Editing a minibinder against a Pseudogymnoascus cyanovirin-N domain protein

The binder covers a patch of beta strands and adjoining loops on a cyanovirin-N domain-containing protein from Pseudogymnoascus, where aromatic and aliphatic side chains lie among polar and charged ones. The starting design, an 88-residue minibinder, meets this surface with its second and third helices.

Target sequence: MHLTSLIPLMLLSLVTEVAADSGYGSSCNSISYYNARDGGKVIFANCRMNSGIYRVGTEINPDSCFANDNGILAARLWGRYSGSCSDVYLSGTVLHAKCKNAAGGTVSTSIDTNNYMGNSDGFMTCFGQRGLP

Starting binder: MEELKKVVEEMLKKPTKKTVEKKLRKYEEVDELFQNLPAEFGNKILDDLTKSKLALKQFQITGDEKYVEEYRKHLRNVLKVIEEEMKK

The two are predicted to dock like this:
């Protein structure tokens, strides 16, 4: 395969691998969520800053972190999982949803966000993208 | 401690649709002031601060005044703890 026409896409893939985000669950507490206007859930937590003090109520929209891959939640920058999933809830760090598959059915699926989200100076992160304060 | 009290007193004023984003940004000032406070004191008010911010976000999203009441309730608790600490 000649990859020159795909270099921009491969560079984008390389960018998404630059930040190995994981482990926010060990340095954030009171992890919860609230309903966004677009129907998704926004994750909300107190996350430890580099100083050792917690940043109060930082947030990240997991639509920036996860996609629906044929009924299965998967990590993907700007994946916008909530557009085709329902019954979304967060249990600890585990995101649960019922997601549409290609066959027209609905599949119960989950993903442990702790494997794909990190904490940078009190901001939750995924794929190098920082959430809001 | 006096600086934190002033910020919380300003935050306690009733939020409106027009002012809600400015009030949310006040939590950045609180985060900065926390770095100069004993962790022991910060832990006493963290829960109420978190709940107040969540309520303010819910007000921003829904416009429902019940969240203003929740926000102010939790901030009054924060202010009470600050005032008790200042009496020492």
């Amino acid at each position: 395969m000649h990859l020159t026409s795909l270099i921009p896409l491969m560079l984008l893939s390389l960018v998404t691998e630059v930040a190995a985000d994981s482990g926010y669950g060990s340095s954030c507490n009171s992890i919860s969520y609230y309903n966004a206007r677009d129907g998704g859930k926004v994750i909300f937590a107190n996350c430890r800053m580099n100083s050792g003090i917690y940043r109060v109520g930082t947030e990240i929209n997991p639509d920036s972190c996860f996609a629906n891959d044929n009924g299965i939640l998967a990590a993907r920058l700007w994946g916008r999982y909530s557009g085709s999933c329902s019954d979304v809830y967060l249990s600890g760090t585990v995101l649960h949803a019922k997601c549409k598959n290609a066959a027209g059915g609905t599949v119960s699926t989950s993903i442990d966000t702790n494997n794909y989200m990190g904490n940078s100076d009190g901001f939750m992160t995924c794929f190098g993208q920082r959430g809001l304060p | 401690m006096e600086e934190l009290k002033k910020v919380v007193e300003e935050m306690l004023k009733k939020p409106t649709k027009k002012t809600v984003e400015k009030k949310l940004r006040k939590y950045e000032e609180v985060d900065e002031l926390f770095q100069n406070l004993p962790a022991e004191f910060g832990n006493k008010i963290l829960d109420d601060l978190t709940k107040s911010k969540l309520a303010l976000k819910q007000f921003q999203i829904t416009g429902d005044e019940k969240y203003v009441e929740e926000y102010r309730k939790h901030l009054r608790n924060v202010l009470k703890v600050i005032e008790e600490e200042m009496k020492k």

All structures here are computer models, and every effect on binding is calculated from them rather than measured. Each candidate is made from, and compared with, the best design so far, called the reference.

1. Binder Leu46 rests against target Asn46 and Tyr54, while binder Lys57 touches target Tyr34 and forms a salt bridge with Glu59. Would a candidate with L46N and K57V outcompete the reference? Prediction: No, it would plausibly lose badly. It has no reliable modelled placement. Losing a nonpolar contact, a charge pair or both may be responsible.

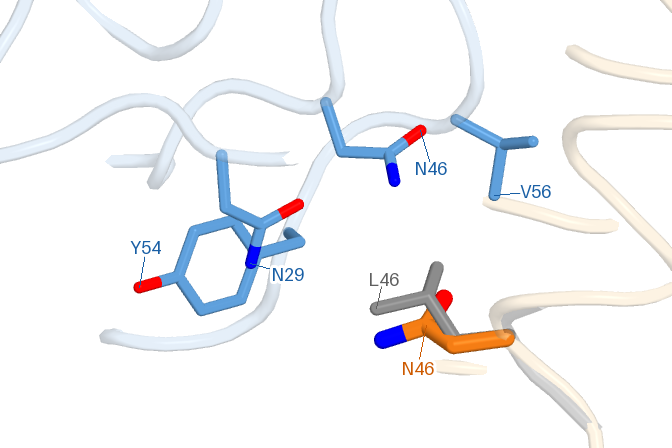
L46N laid onto the reference's pose, with the old side chain gray, the new one orange, and target Asn29, Asn46, Tyr54 and Val56 blue. Each close-up shows one of several predicted models, with close polar atoms joined by dashes; the text counts only contacts that most of the models share.

2. Binder Glu28, in helix 2, grazes target Pro133. Would E28K make the binder better? Prediction: Probably not; it looks worse. The lysine finds no lasting partner, and binder Asp31 loses contact with target Arg55 and the Val56 backbone. Reversing a charge may unsettle the helix near that arginine.

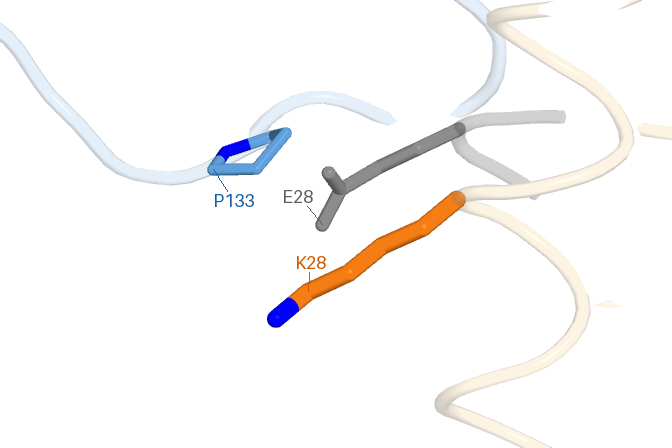
E28K beside target Pro133.

3. Binder Gln35, also in helix 2, lightly brushes target Met49, Ser51 and Ile53. How would binding shift with Q35H? Prediction: It would likely weaken sharply. No dependable bound arrangement emerges. A rigid ring may fit here less well than a flexible amide.

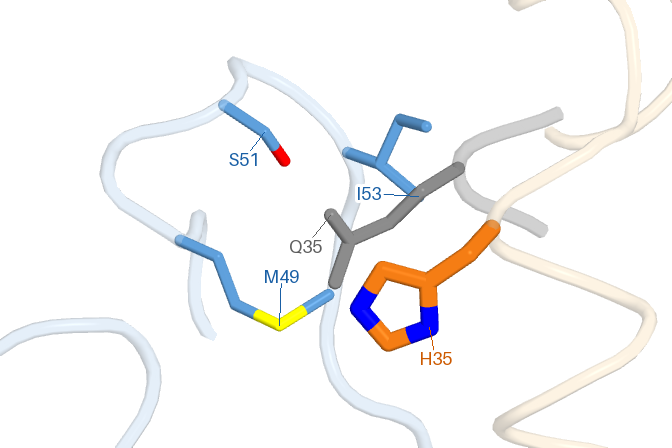
Q35H with target Met49, Ser51 and Ile53.

4. Binder Phe34, in helix 2, lies against target Ile53 and Val56. Is F34L expected to increase affinity? Prediction: Yes, a large increase is expected, and this candidate becomes the reference. The leucine only skims target Ile53, but binder Gln35 now settles against target Met49 and Ile53 and hydrogen-bonds to Ser51. Removing the bulky ring probably lets its neighbour sit closer.

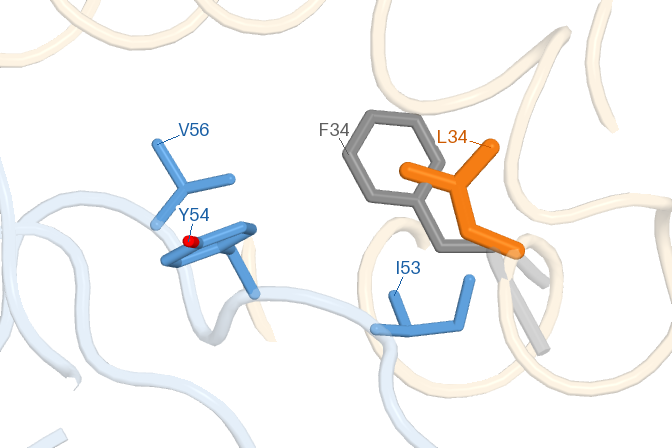
F34L with target Ile53, Tyr54 and Val56.

5. Binder Gln35 now engages target Met49, Ser51 and Ile53, and binder Leu54 touches target Phe44. Do Q35G and L54V together improve recognition of the target? Prediction: No, modelled recognition worsens greatly, and the binder's position becomes uncertain. Glycine removes the amide and tends to loosen helices, while valine has less reach than leucine; either could explain the loss.

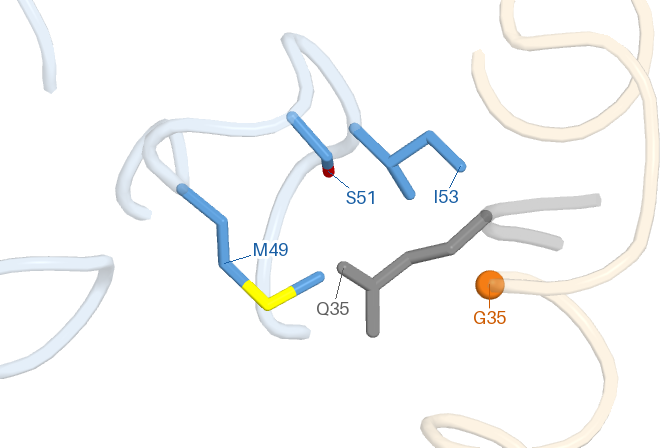
Q35G with target Met49, Ser51 and Ile53.

6. Binder Leu34 skims target Ile53, and binder Lys57 meets target Tyr34 and Glu59. Would a candidate with L34Y and K57E outcompete the reference? Prediction: No, it would plausibly lose by a wide margin. The tyrosine contacts target Ile53, Tyr54 and Val56, but binder Gln35 loses its hydrogen bond. The new glutamate sits near the like charge of target Glu59. Both restored bulk and repulsion may contribute.

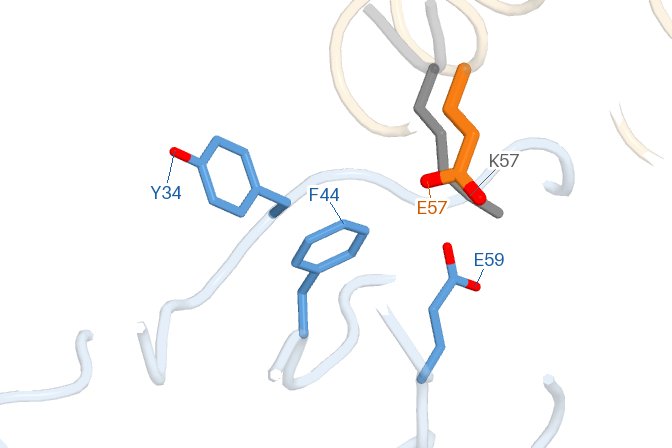
K57E with target Tyr34, Phe44 and Glu59.

7. Binder Ala39, early in helix 3, just reaches target Ile53. Would A39I make the binder better? Prediction: Probably, yes, and the edit is carried forward. Isoleucine nestles against target Gly52 and Ile53, apparently filling space that alanine leaves open. Among other shifts, binder Glu21 gains a salt bridge with target Arg37, while binder Gln60 loses its backbone hydrogen bond to that arginine.

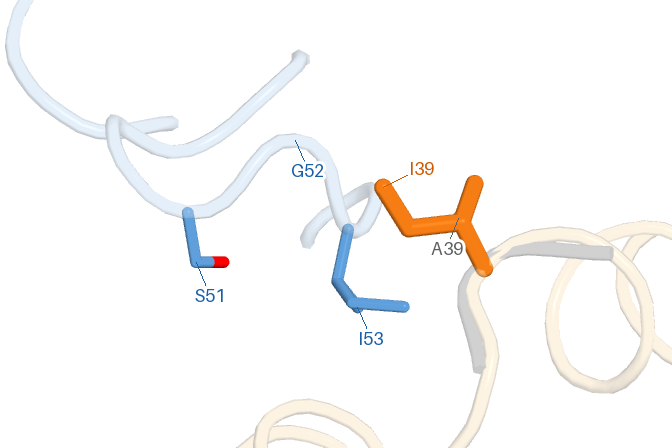
A39I with target Ser51, Gly52 and Ile53.

8. Binder Gln35 lies against target Met49 and Ile53 and hydrogen-bonds to Ser51. How would binding shift with Q35L? Prediction: It would likely weaken a great deal. Leucine keeps only target Met49, and its side chain cannot hydrogen-bond. As the histidine and glycine candidates also suggest, this site seems to suit glutamine's combination of reach and polarity.

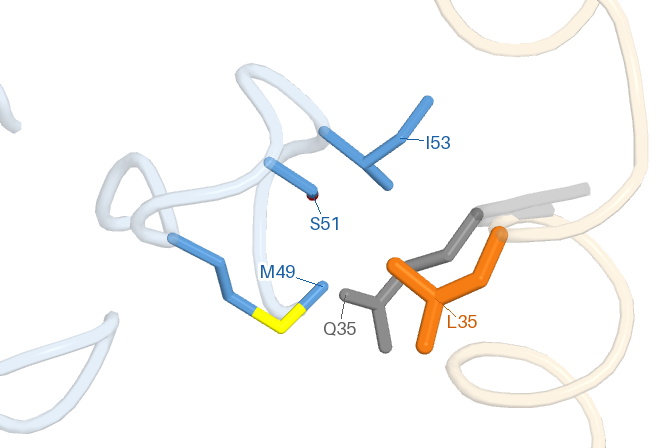
Q35L with target Met49, Ser51 and Ile53.

9. Binder Thr16 sits in a loop with no consistent target contact. Is T16D expected to increase affinity? Prediction: No; little change is expected, and the edit is not kept. Aspartate also finds no partner, so the added charge is probably too remote to matter.

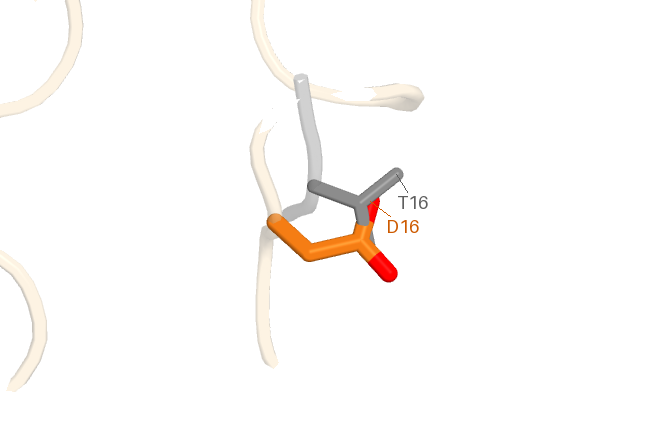
T16D, with no target residue close enough to draw.

10. In helix 3, binder Leu46 covers target Asn46 and Tyr54, and binder Leu49 covers target Val56. Do L46D and L49K together improve recognition? Prediction: No, computed recognition is far poorer. The binder has no trustworthy placement. Burying charged groups where leucines sit is probably costly, though the two effects cannot be separated.

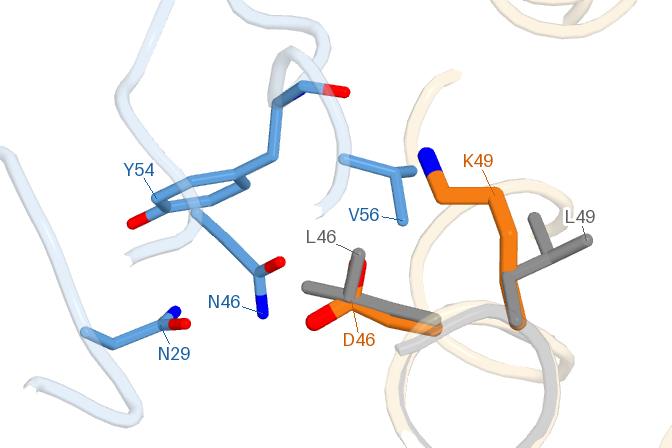
L46D and L49K laid onto the reference's pose, with target Asn29, Asn46, Tyr54 and Val56.

11. Binder Leu54 leans on target Tyr34 and Phe44, and binder Ile61 on target Tyr34, Ala36 and Arg37. Would a candidate with L54D and I61V outcompete the reference? Prediction: No, it would plausibly fall far behind. Aspartate scarcely reaches target Phe44, valine keeps target Ala36 and Arg37, and both lose target Tyr34. Poorer coverage of the aromatic patch is the likely cost.

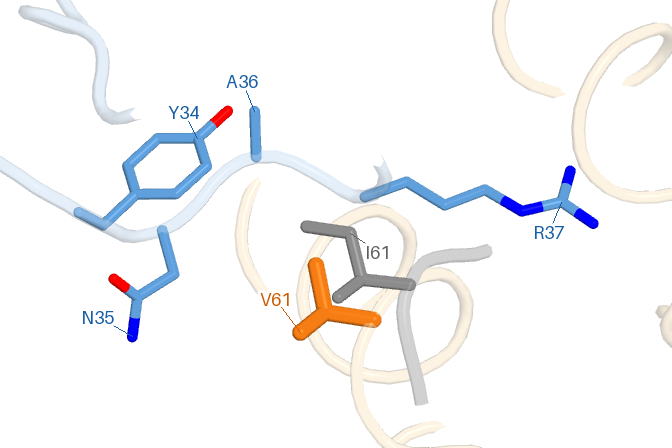
I61V with target Tyr34, Asn35, Ala36 and Arg37.

12. Binder Glu69, in helix 4, makes no lasting contact with the target. Would E69K make the binder better? Prediction: Probably not; it looks unchanged, and the reference stands. Lysine likewise stays clear of the target, which probably explains why the reversed charge is tolerated.

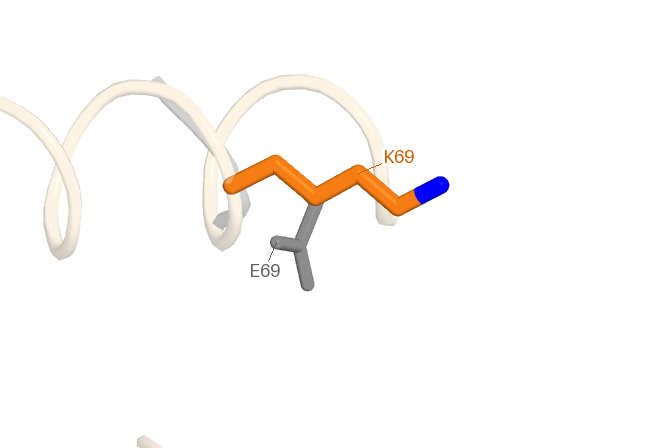
E69K, with no target residue near enough to show.

13. Binder Glu28 now rests on target Pro133. How would binding shift with E28L? Prediction: It would likely weaken severely. Leucine retains that contact, while the distant binder residues Gln60 and Ile61 stop packing against target Arg37. The local contacts do not explain the drop, though both replacements tried here remove a negative charge.

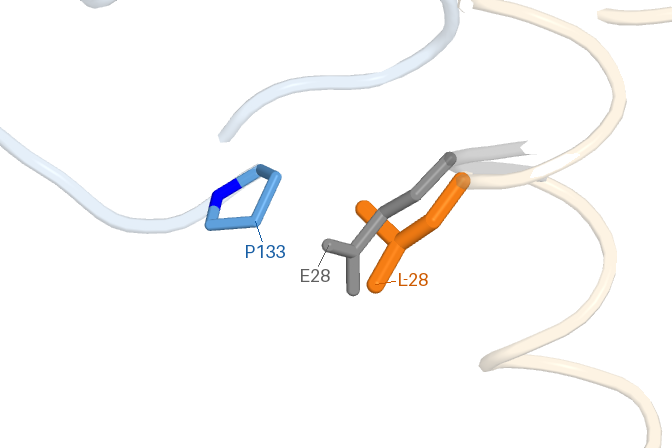
E28L beside target Pro133.

14. Binder Leu49 presses against target Val56. Is L49I expected to increase affinity? Prediction: No; a large decrease is expected. Isoleucine still meets that valine, but binder Glu21 and Ile61 lose their contacts with target Arg37. Branching closer to the backbone may shift how helix 3 sits.

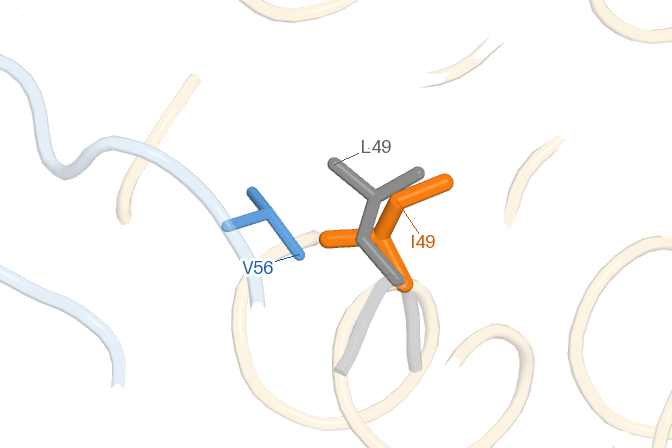
L49I beside target Val56.

15. Binder Asn36 has no regular target partner, while binder Thr50 touches target Phe44 and Asn46 and hydrogen-bonds to the latter. Do N36Q and T50S together improve recognition? Prediction: Yes, modelled recognition improves, and both edits join the reference. Binder Gln36 remains unengaged, and binder Ser50 keeps the hydrogen bond without the packing. Binder Lys53 regains target Phe44 and binder Gln60 its backbone bond to target Arg37, although other contacts lapse, including binder Glu21's salt bridge. Dropping a methyl group may let the helix resettle, but neither edit is tested alone.

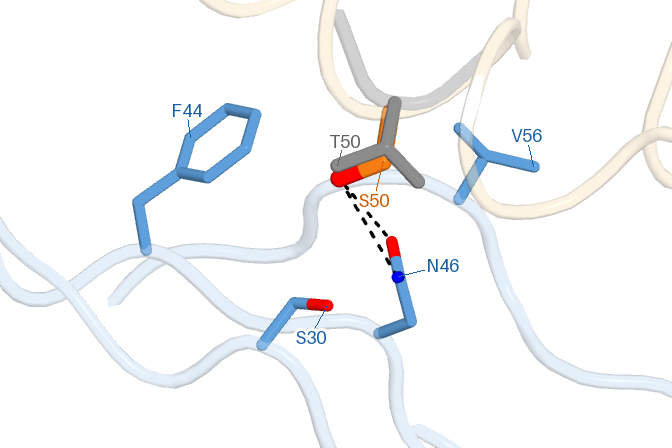
T50S with target Ser30, Phe44, Asn46 and Val56.

16. Binder Asp31 touches target Arg55 and hydrogen-bonds to the Val56 backbone, while binder Ile39 lies on target Gly52 and Ile53. Would a candidate with D31L and I39Q outcompete the reference? Prediction: No, plausibly it would lose. Leucine contacts target Met49 and Arg55 but forfeits the backbone bond. Glutamine keeps isoleucine's partners and bonds to the target Gly52 backbone, yet binder Gln35 loses target Ser51. The new contacts apparently fail to repay those lost.

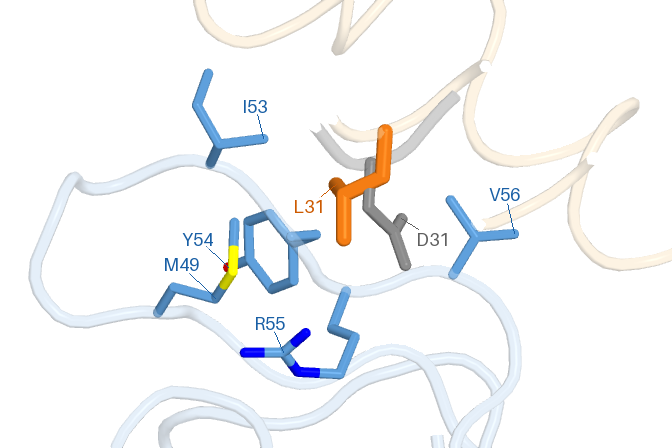
D31L with target Met49, Ile53, Tyr54, Arg55 and Val56.

17. Binder Leu49 sits against target Val56. Would L49Y make the binder better? Prediction: Probably not; it looks much worse. Tyrosine keeps the contact, but binder Asp31 loses its hydrogen bond to target Val56, and binder Ile39 leaves target Gly52 and Ile53. Together with L49I, this suggests that side-chain shape matters here, beyond simply touching the valine.

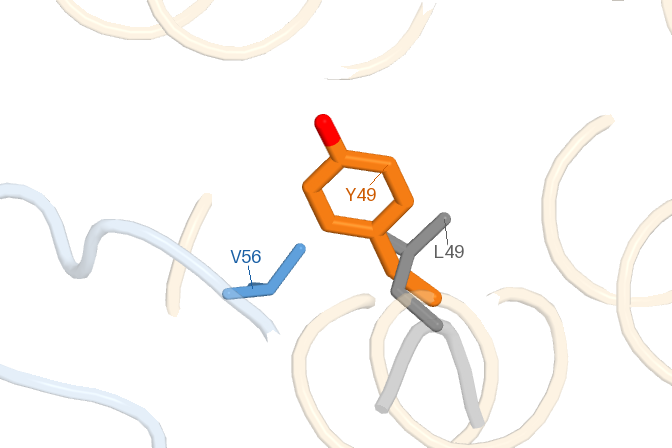
L49Y beside target Val56.

The best design overall is candidate 15, which carries F34L, N36Q, A39I and T50S and is predicted to bind far better than the starting design.

Final binder: MEELKKVVEEMLKKPTKKTVEKKLRKYEEVDELLQQLPIEFGNKILDDLSKSKLALKQFQITGDEKYVEEYRKHLRNVLKVIEEEMKK

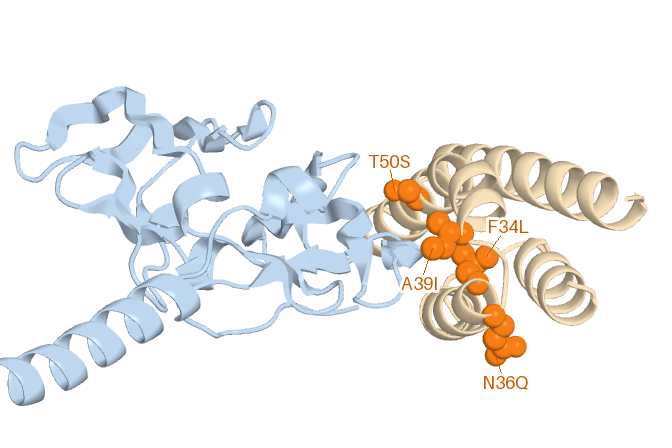
The whole final complex, with the target pale blue, the binder pale orange and the side chains that differ from the start as orange spheres.

What does this target want from a binder? Along helix 3, the predictions favor nonpolar cover: binder Ile39 on target Gly52 and Ile53, binder Leu46 on target Asn46 and Tyr54, binder Leu49 on target Val56, and binder Leu54 and Ile61 over the patch formed by target Tyr34 and Phe44.

The favored design also matches polar partners: binder Asp31 with the target Val56 backbone, binder Gln35 with target Ser51, binder Ser50 with target Asn46, and binder Lys57 with target Glu59. Binder Lys53 and Gln60 add modelled hydrogen bonds, though neither is tested by an edit.

On the binder, the predictions favor keeping glutamate at 28 and using leucine rather than an aromatic ring at 34. They argue against replacing Gln35 or Leu49, even with residues of similar size. Less directly, since the evidence comes from paired edits, they discourage charges in place of the helix 3 interface leucines and an acid facing target Glu59.